Designing a nanobody against ribosome hibernation promoting factor

The target is ribosome hibernation promoting factor from Rhodobacterales, possibly a single domain of it.

Target sequence: MNIQINGKQIDIGSSLTSHSKDKINELIIKYAKLSTGSSATFSKNKHEYFCDISIHLATGMTVQAKGKATDIYNSFENSLEKISKQLRRYKRKLKNHHNDRQQPIEFINANSYVISNTNQDGDLKEKESLKPLIIAEMQTKIPTISVGEAVLQMELCGANMLIFRNSSHNKINIIHLREDGNIGWVDPEHCS

Starting nanobody, numbered sequentially rather than by an antibody scheme: EVQLVESGGGLVQPGGSLRLSCVGSGRDFSIYSVGWYRQAPGQEPEFLARINNNGNAVYADSVKGRFTISRDLAKSTVYLQMDYLKPEDTAVYYCNAKRWFLGLDAWGQGTQVTVSS

Folding the sequences together gives this model.
């Protein structure tokens, strides 16, 4: 099993790394033996530490949770508690999904950009132009999945939205959480 | 199974503040999406705010900037901090816990908020 422990612009030391690996391994053995990898990523913003734990399944699904605390060990423990409960509550659904799929989820690459909310000199100002200031470019992966799989993935990641390629017709679709608590599904028309 | 109990309602003057609490039973409460709604007599229920298990929140436009949703994992509680209250905020406030793939859609009994001079 591959368990990666990373820091985003912080040093996390060998003690926390060892602790995190041991705990994530215990979790995988108990609930997620079909995982292909996992990670914990630590970051700091002002006075708080954040820990993002992800567990990747052989199907291509990801189970993810975030925790925060003023203490870095507690940020990990809070994230670990959440991801443990998700794995336990979804264990049967994840096993059935694995058994039902003939092949792992296919992904396509896409560019992802970060648009600054500041001007070029770093000051926050009211925007005078509709032209975006792009400050980063990254790669992301868009899964080719059914609508049902997309809803499951969105819930397992704790996201409010998911972009996916619909496996029934290979077009980009979006699902999102509606204000009424239901799931919205946007299936754009194409030009033909 | 989850049970939700709201508290913290009461009478407050216009411009005042209240913090509502939604206490959830059950060991899985921390992974549920929790929202706040309100209903005044003779009105349809109104969505106010929702927080998912990772702390991402959405707000209705009518309360954005005045209301803040938050959660405390250790206390199994979701809060609605309401600032700059107006008479039109008078209603029964309900919390809702939801998780679509688990079939969870649970409601609390409500707590009365009255804003009057």
């Amino acid at each position: 099993m591959n368990i990666q422990i990373n820091g985003k612009q912080i040093d996390i030391g060998s003690s926390l790394t060892s602790h995190s690996k041991d705990k994530i391994n215990e979790l995988i053995i108990k609930y997620a033996k079909l995982s292909t990898g996992s990670s914990a990523t630590f970051s700091k913003n002002k006075h708080e530490y954040f820990c993002d734990i992800s567990i990747h399944l052989a199907t291509g699904m990801t189970v993810q949770a975030k925790g925060k605390a003023t203490d870095i060990y507690n940020s990990f423990e809070n994230s670990l508690e959440k991801i443990s409960k998700q794995l336990r509550r979804y264990k049967r659904k994840l096993k059935n999904h694995h058994n039902d799929r003939q092949q792992p989820i296919e992904f396509i690459n896409a560019n992802s950009y970060v648009i600054s909310n500041t001007n070029q000199d770093g000051d926050l100002k009211e925007k005078e132009s509709l032209k975006p200031l792009i400050i980063a470019e990254m790669q992301t992966k868009i899964p080719t999945i059914s609508v049902g799989e997309a809803v499951l993935q969105m819930e397992l990641c704790g996201a409010n939205m998911l972009i996916f390629r619909n496996s029934s017709h290979n077009k980009i679709n979006i699902i999102h959480l509606r204000e009424d608590g239901n799931i919205g599904w946007v299936d754009p028309e194409h030009c033909s | 199974e989850v049970q939700l109990v709201e508290s913290g309602g009461g009478l407050v003057q216009p411009g005042g503040s209240l913090r509502l609490s939604c206490v959830g039973s059950g060991r899985d409460f921390s992974i549920y999406s929790v929202g706040w709604y309100r209903q005044a007599p003779g009105q349809e229920p109104e969505f106010l705010a929702r927080i998912n298990n990772n702390g991402n929140a959405v707000y209705a436009d009518s309360v954005k900037g005045r209301f803040t949703i938050s959660r405390d994992l250790a206390k199994s509680t979701v809060y609605l901090q309401m600032d700059y209250l107006k008479p039109e905020d008078t209603a029964v406030y309900y919390c809702n816990a939801k998780r679509w793939f688990l079939g969870l859609d649970a409601w609390g009994q409500g707590t009365q908020v009255t804003v009057s001079s």

All structures and outcomes here are unverified predictions from a structural model, not measurements.

What would you expect if D28N + N53P + N54R were applied to the starting binder? Result: expect weaker binding. The mutant finds no reliable docking position. Before, binder D28 in CDR1 forms salt bridges with target R88 and R89, while N53 and N54 in CDR2 hydrogen-bond to target K82 and to the backbone of K66 and C157. Losing the charge, stiffening the loop with proline or adding a bulky arginine could each be responsible.

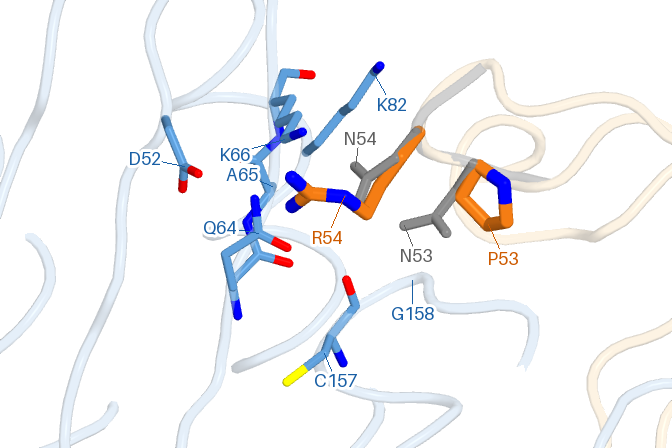
N54R and N53P overlaid on the earlier pose near target K66, K82 and C157, with old side chains gray, new ones orange and target residues blue. Each close-up shows one of several predicted models, with close polar atoms joined by dashes; a bond that most other predictions lack is treated as absent in the text.

Can you tell whether Y59->K, at the end of CDR2, improves or worsens binding? Result: it is predicted to improve it, and is kept. Both side chains only graze target E179. Elsewhere, binder I31, F47 and V58 gain contacts with target K82, D180 and E179 respectively, while binder K98 leaves target G181. A positive charge may suit this acidic loop, though no salt bridge appears.

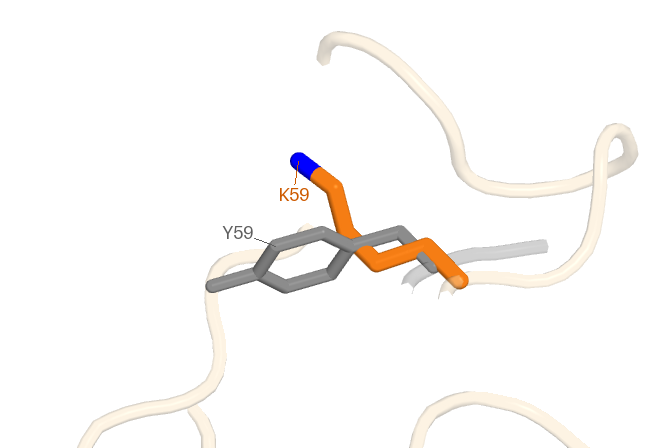
Y59K, with no target residue close enough to draw.

Suppose R27->S + S30->D + F101->M were added. Would the binder become poorer? Result: no, it is predicted to be better, and all three are kept. In CDR1, serine retains the backbone hydrogen bond to target K85 while removing a positive charge beside target R88. Aspartate turns a hydrogen bond with K85 into a salt bridge. In CDR3, methionine, like phenylalanine, rests against target K93, V151 and L152. Better charge matching is a plausible explanation, but no edit is tested alone.

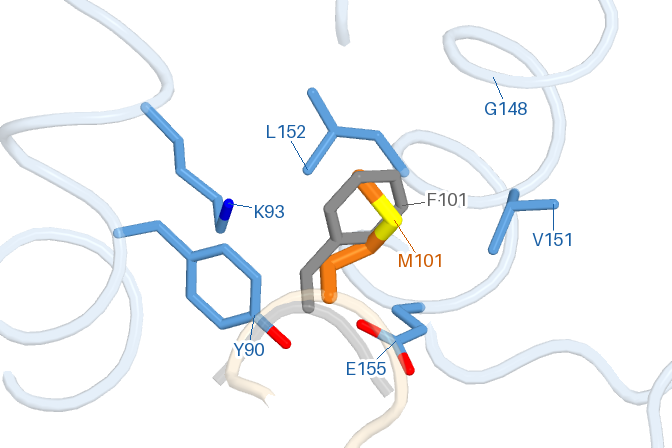
F101M among target K93, G148, V151, L152 and E155.

What verdict would you give W100->F in CDR3? Result: unfavourable; predicted binding goes down. Phenylalanine keeps the backbone hydrogen bond to target E155 and the contact with I183, and also touches V151, while binder N52 loses its packing against target G158. These contacts do not clearly explain the loss; the larger tryptophan may fill the site better.

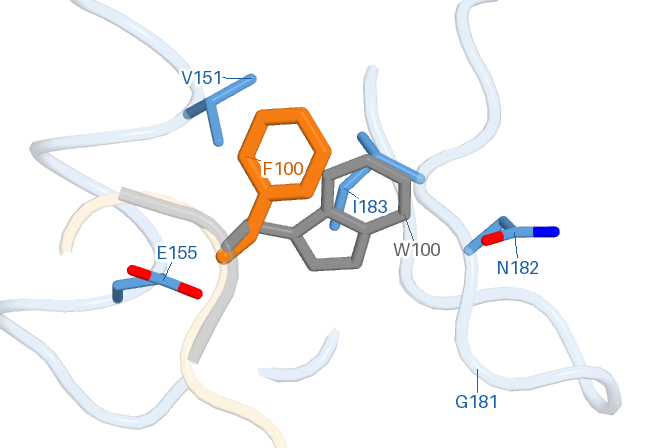
W100F beside target V151, E155 and I183.

What would you expect from D30->E + L102->V? Result: expect much weaker binding, with no dependable placement on the target. Binder D30 pairs with target K85, and L102 in CDR3 lies against target R89 and Y90. Glutamate keeps the charge but reaches further, and valine is shorter and branches nearer the backbone, so either could spoil the fit.

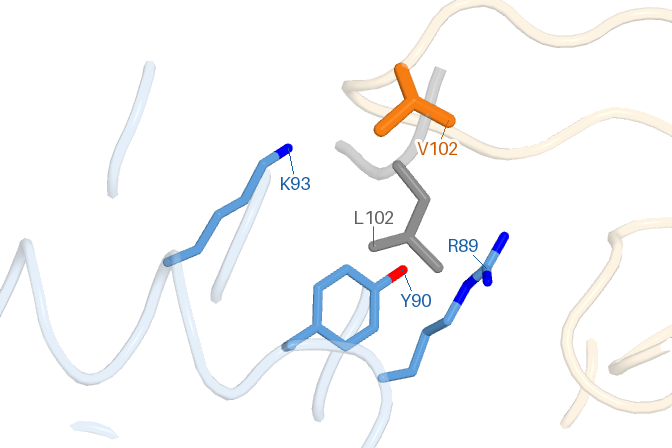
L102V beside target R89, Y90 and K93.

Does D30->N + A57->G improve or worsen binding? Result: it worsens it, in the model. The neutral asparagine loses the salt bridge to target K85 and only brushes E81, K82 and K85. Binder position 57 in CDR2 hardly meets target N160 either way. The lost charge pair is the likelier cause, although glycine could also loosen the loop.

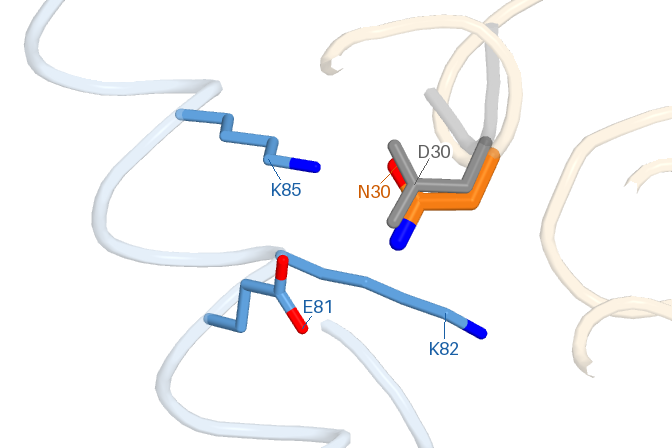
D30N near target E81, K82 and K85.

Suppose S27->T + Y32->R + L104->M were present. Would the binder be poorer? Result: yes, far poorer by prediction, and its placement is uncertain. Binder S27 bonds to target K85 through its backbone, while Y32 in CDR1 and L104 in CDR3 skim target R89. An arginine next to R89 could be repelled, but the other edits cannot be cleared.

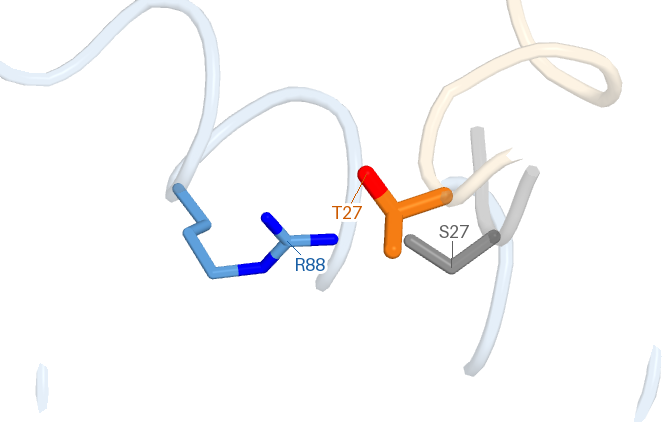
S27T overlaid on the earlier pose near target R88.

What verdict would you give N53->M + V58->G, both in CDR2? Result: very favourable; predicted binding rises greatly, and both edits join the best design so far. Methionine keeps the backbone hydrogen bond to target K82 and adds packing against A65 and G158, small residues that probably leave room for a long nonpolar chain. Glycine gives up most of valine's contact with target L177.

Around them, binder D28 now touches target K85 and N54 bonds to the backbone of target G158. The apparent costs are that binder D30 nears the like-charged target E81, R99 loses hydrogen bonds to target Y90 and the E155 backbone, and M101 stops packing against target K93. The new methionine contacts may drive the gain, but the two edits are not separated.

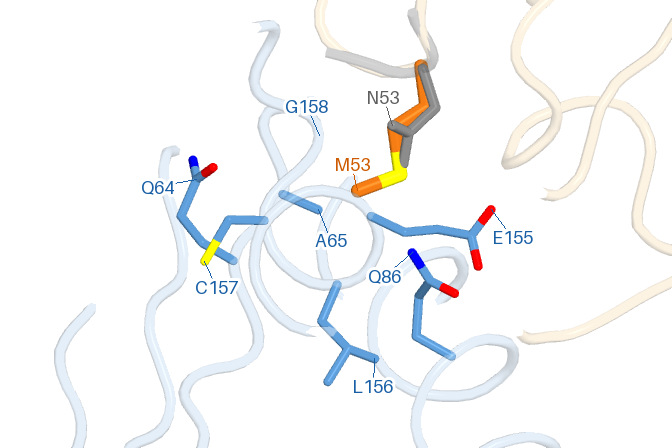
N53M near target A65, Q86, L156 and G158.

What would you expect if I31->D + A57->G were applied next? Result: expect far weaker binding, without a convincing bound arrangement. Binder I31 in CDR1 lies across target K82, K85, Q86 and R89, whereas A57 scarcely reaches target N160. Aspartate might seem suited to those basic residues, but this spot may need nonpolar packing against their long carbon stems.

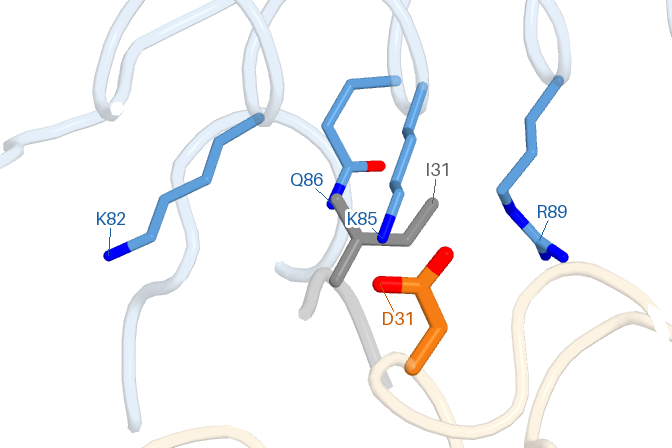
I31D among target K82, K85, Q86 and R89.

Can you tell whether S27->Y + N52->K helps or harms binding? Result: it is predicted to harm it badly, leaving the docking unresolved. Binder N52 in CDR2 hydrogen-bonds to target N160 and the G158 backbone, an arrangement that a long lysine is unlikely to reproduce. Tyrosine also adds bulk where binder S27 bonds to target K85.

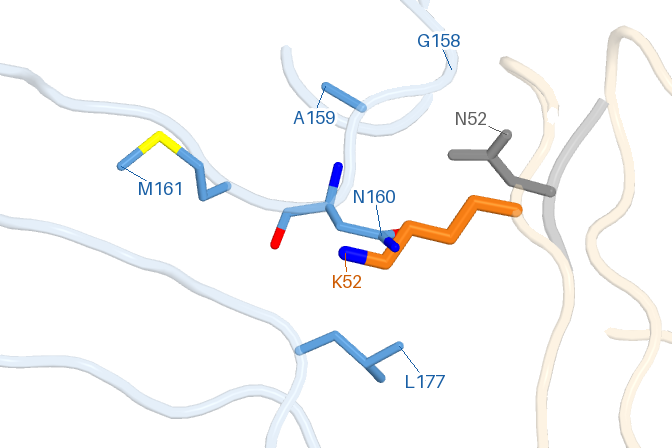
N52K overlaid on the earlier pose near target G158, N160 and L177.

Suppose the binder carried D30->T + Y32->R + L102->T. Would it be poorer? Result: yes, much poorer in the model, which cannot place it with confidence. In the best design so far, binder D30 pairs with target K85, Y32 hydrogen-bonds to target R89, and L102 nestles among target R89, Y90, K93, L152 and L156. The edits remove a helpful charge, add a potentially repulsive one and shrink a well-packed side chain; any could matter.

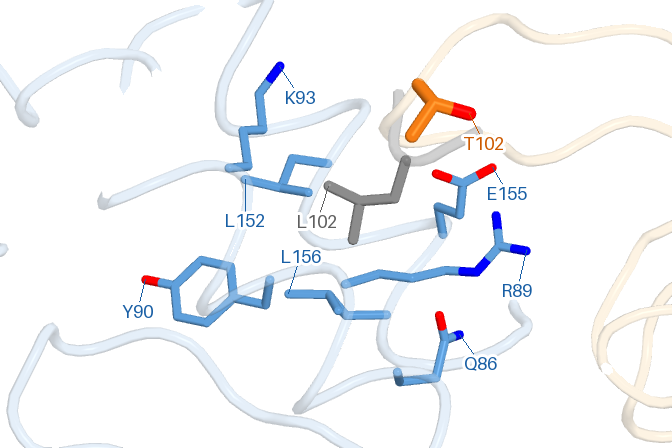
L102T overlaid on the earlier pose among target R89, Y90, L152 and L156.

What verdict would you give R50->N in CDR2? Result: strongly unfavourable; predicted binding falls sharply. Arginine packs against target L177, which the shorter asparagine hardly reaches. Binder R99 also loses its salt bridge to target E155, and D28 its packing against target K85. New CDR3 contacts with target Y90, K93 and N182 do not compensate. Arginine seems to help hold the wider interface in place.

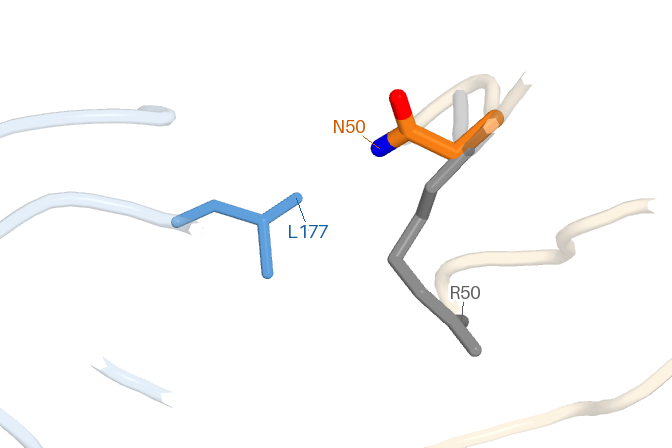
R50N beside target L177.

What would you expect from I31->H + R50->L + A57->G? Result: expect much weaker binding, and no settled position on the target. Histidine puts a polar ring where binder I31 meets the target's K82 to R89 helix. Leucine could suit target L177 but lacks the reach and charge of binder R50. With the peripheral A57 changed too, the cause stays open.

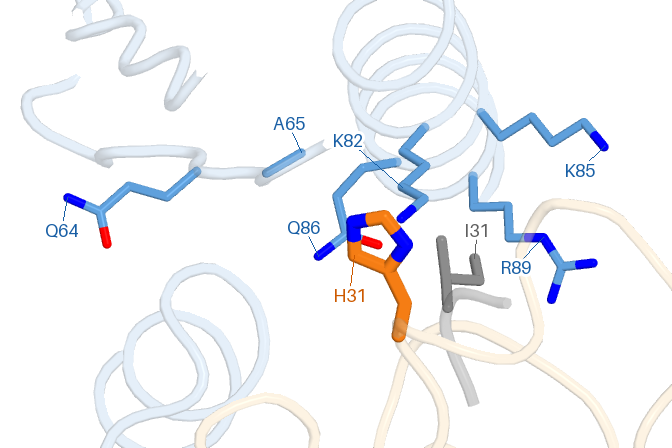
I31H near target K82, K85, Q86 and R89.

Does N56->G + R99->K improve or worsen binding? Result: it is predicted to worsen it greatly, with no trustworthy complex. Binder N56 in CDR2 bonds to the backbone of target G158, and R99 in CDR3 links target Q86 and E155 through a hydrogen bond and a salt bridge. Glycine has no side chain to offer, and lysine, though still positive, may not span both partners.

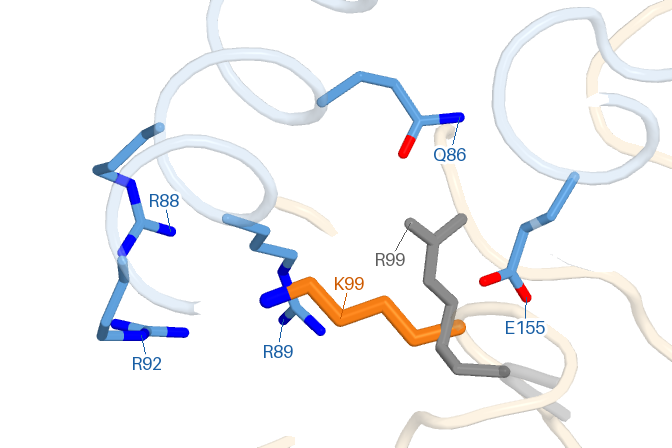
R99K overlaid on the earlier pose near target Q86, R89 and E155.

Suppose G103->E were made in CDR3. Would the binder be poorer? Result: yes, it is predicted to be far poorer. Glycine only grazes target R89, and glutamate forms no lasting contact with the target. The binder shifts, and its D28 and N54 lose packing against target K85 and A65 respectively. The loop may depend on glycine's small size or backbone freedom.

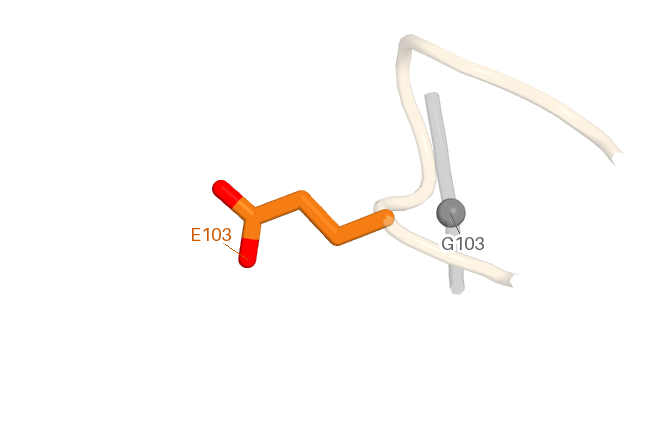
G103E with the old binder laid onto the new pose, and no target residue close enough to draw.

What verdict would you give D28->W + I31->F + G58->Q? Result: very unfavourable; predicted binding drops steeply and the docking is unreliable. Tryptophan cannot make the salt bridges from binder D28 to target R88 and R89. Phenylalanine may crowd the helix that binder I31 fits against, and glutamine adds bulk near target N160 and L177. Their separate effects are unknown.

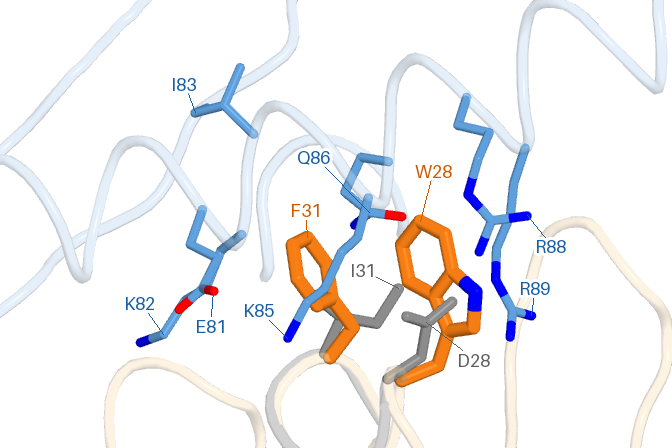
I31F and D28W overlaid on the earlier pose near target K82, K85, R88 and R89.

What would you expect if N54->R + N56->I + W100->F were applied? Result: expect far weaker binding, with no clear way of docking. Binder N54 hydrogen-bonds to target Q64 and the backbone of K66, C157 and G158, and N56 also bonds to G158. Arginine and isoleucine probably disrupt this network. The third edit, at the binder's contact with target V151 and I183, already lowered predicted binding on its own.

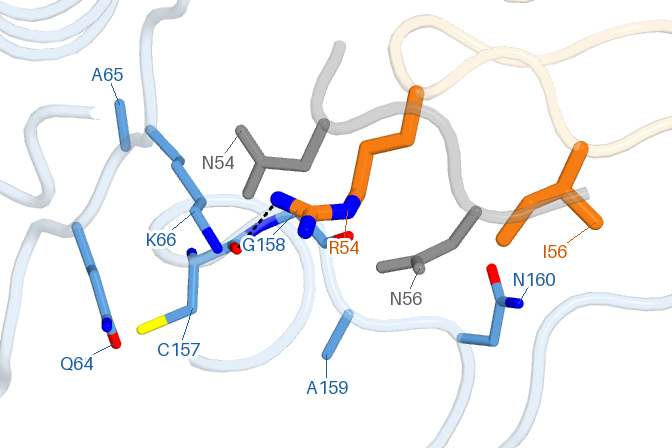
N54R and N56I near target Q64, K66, C157 and G158.

The best design overall carries R27->S + S30->D + N53->M + V58->G + Y59->K + F101->M. It is predicted to bind far better than the start, with a confidently modelled interface.

Final sequence: EVQLVESGGGLVQPGGSLRLSCVGSGSDFDIYSVGWYRQAPGQEPEFLARINMNGNAGKADSVKGRFTISRDLAKSTVYLQMDYLKPEDTAVYYCNAKRWMLGLDAWGQGTQVTVSS

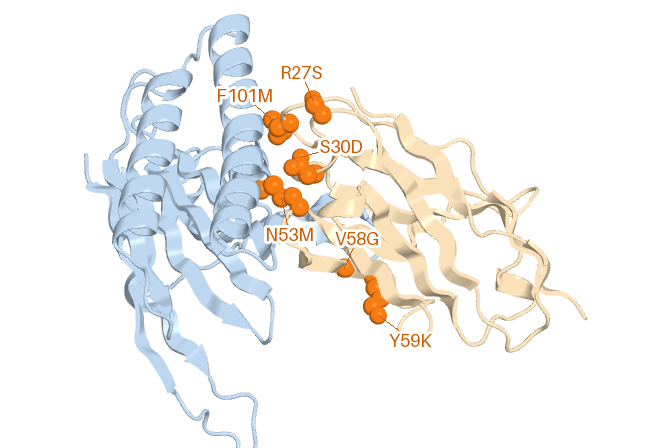
The final complex, with the target pale blue, the binder pale orange and side chains that differ from the start as orange spheres.

Against the target's basic helix, the predictions favor aspartates at binder positions 28 and 30 for K85, R88 and R89, with a small serine at 27, isoleucine at 31 and tyrosine at 32. In CDR2, they favor asparagines at 52, 54 and 56 for hydrogen bonds around target G158, a long arginine at 50 against target L177, methionine at 53 together with glycine at 58, and lysine at 59. In CDR3, they favor R99 for target Q86 and E155, nonpolar W100, M101 and L102 for the surface formed by target Y90, V151, L152, L156 and I183, and glycine at 103.

The clearest things to avoid, each predicted to weaken binding alone, are asparagine at binder position 50, phenylalanine at 100 and glutamate at 103. Combined edits also argue, less directly, against extra positive charge in CDR1, polar or aromatic replacements for I31, smaller residues at 102 and replacing the asparagines at 52, 54 and 56.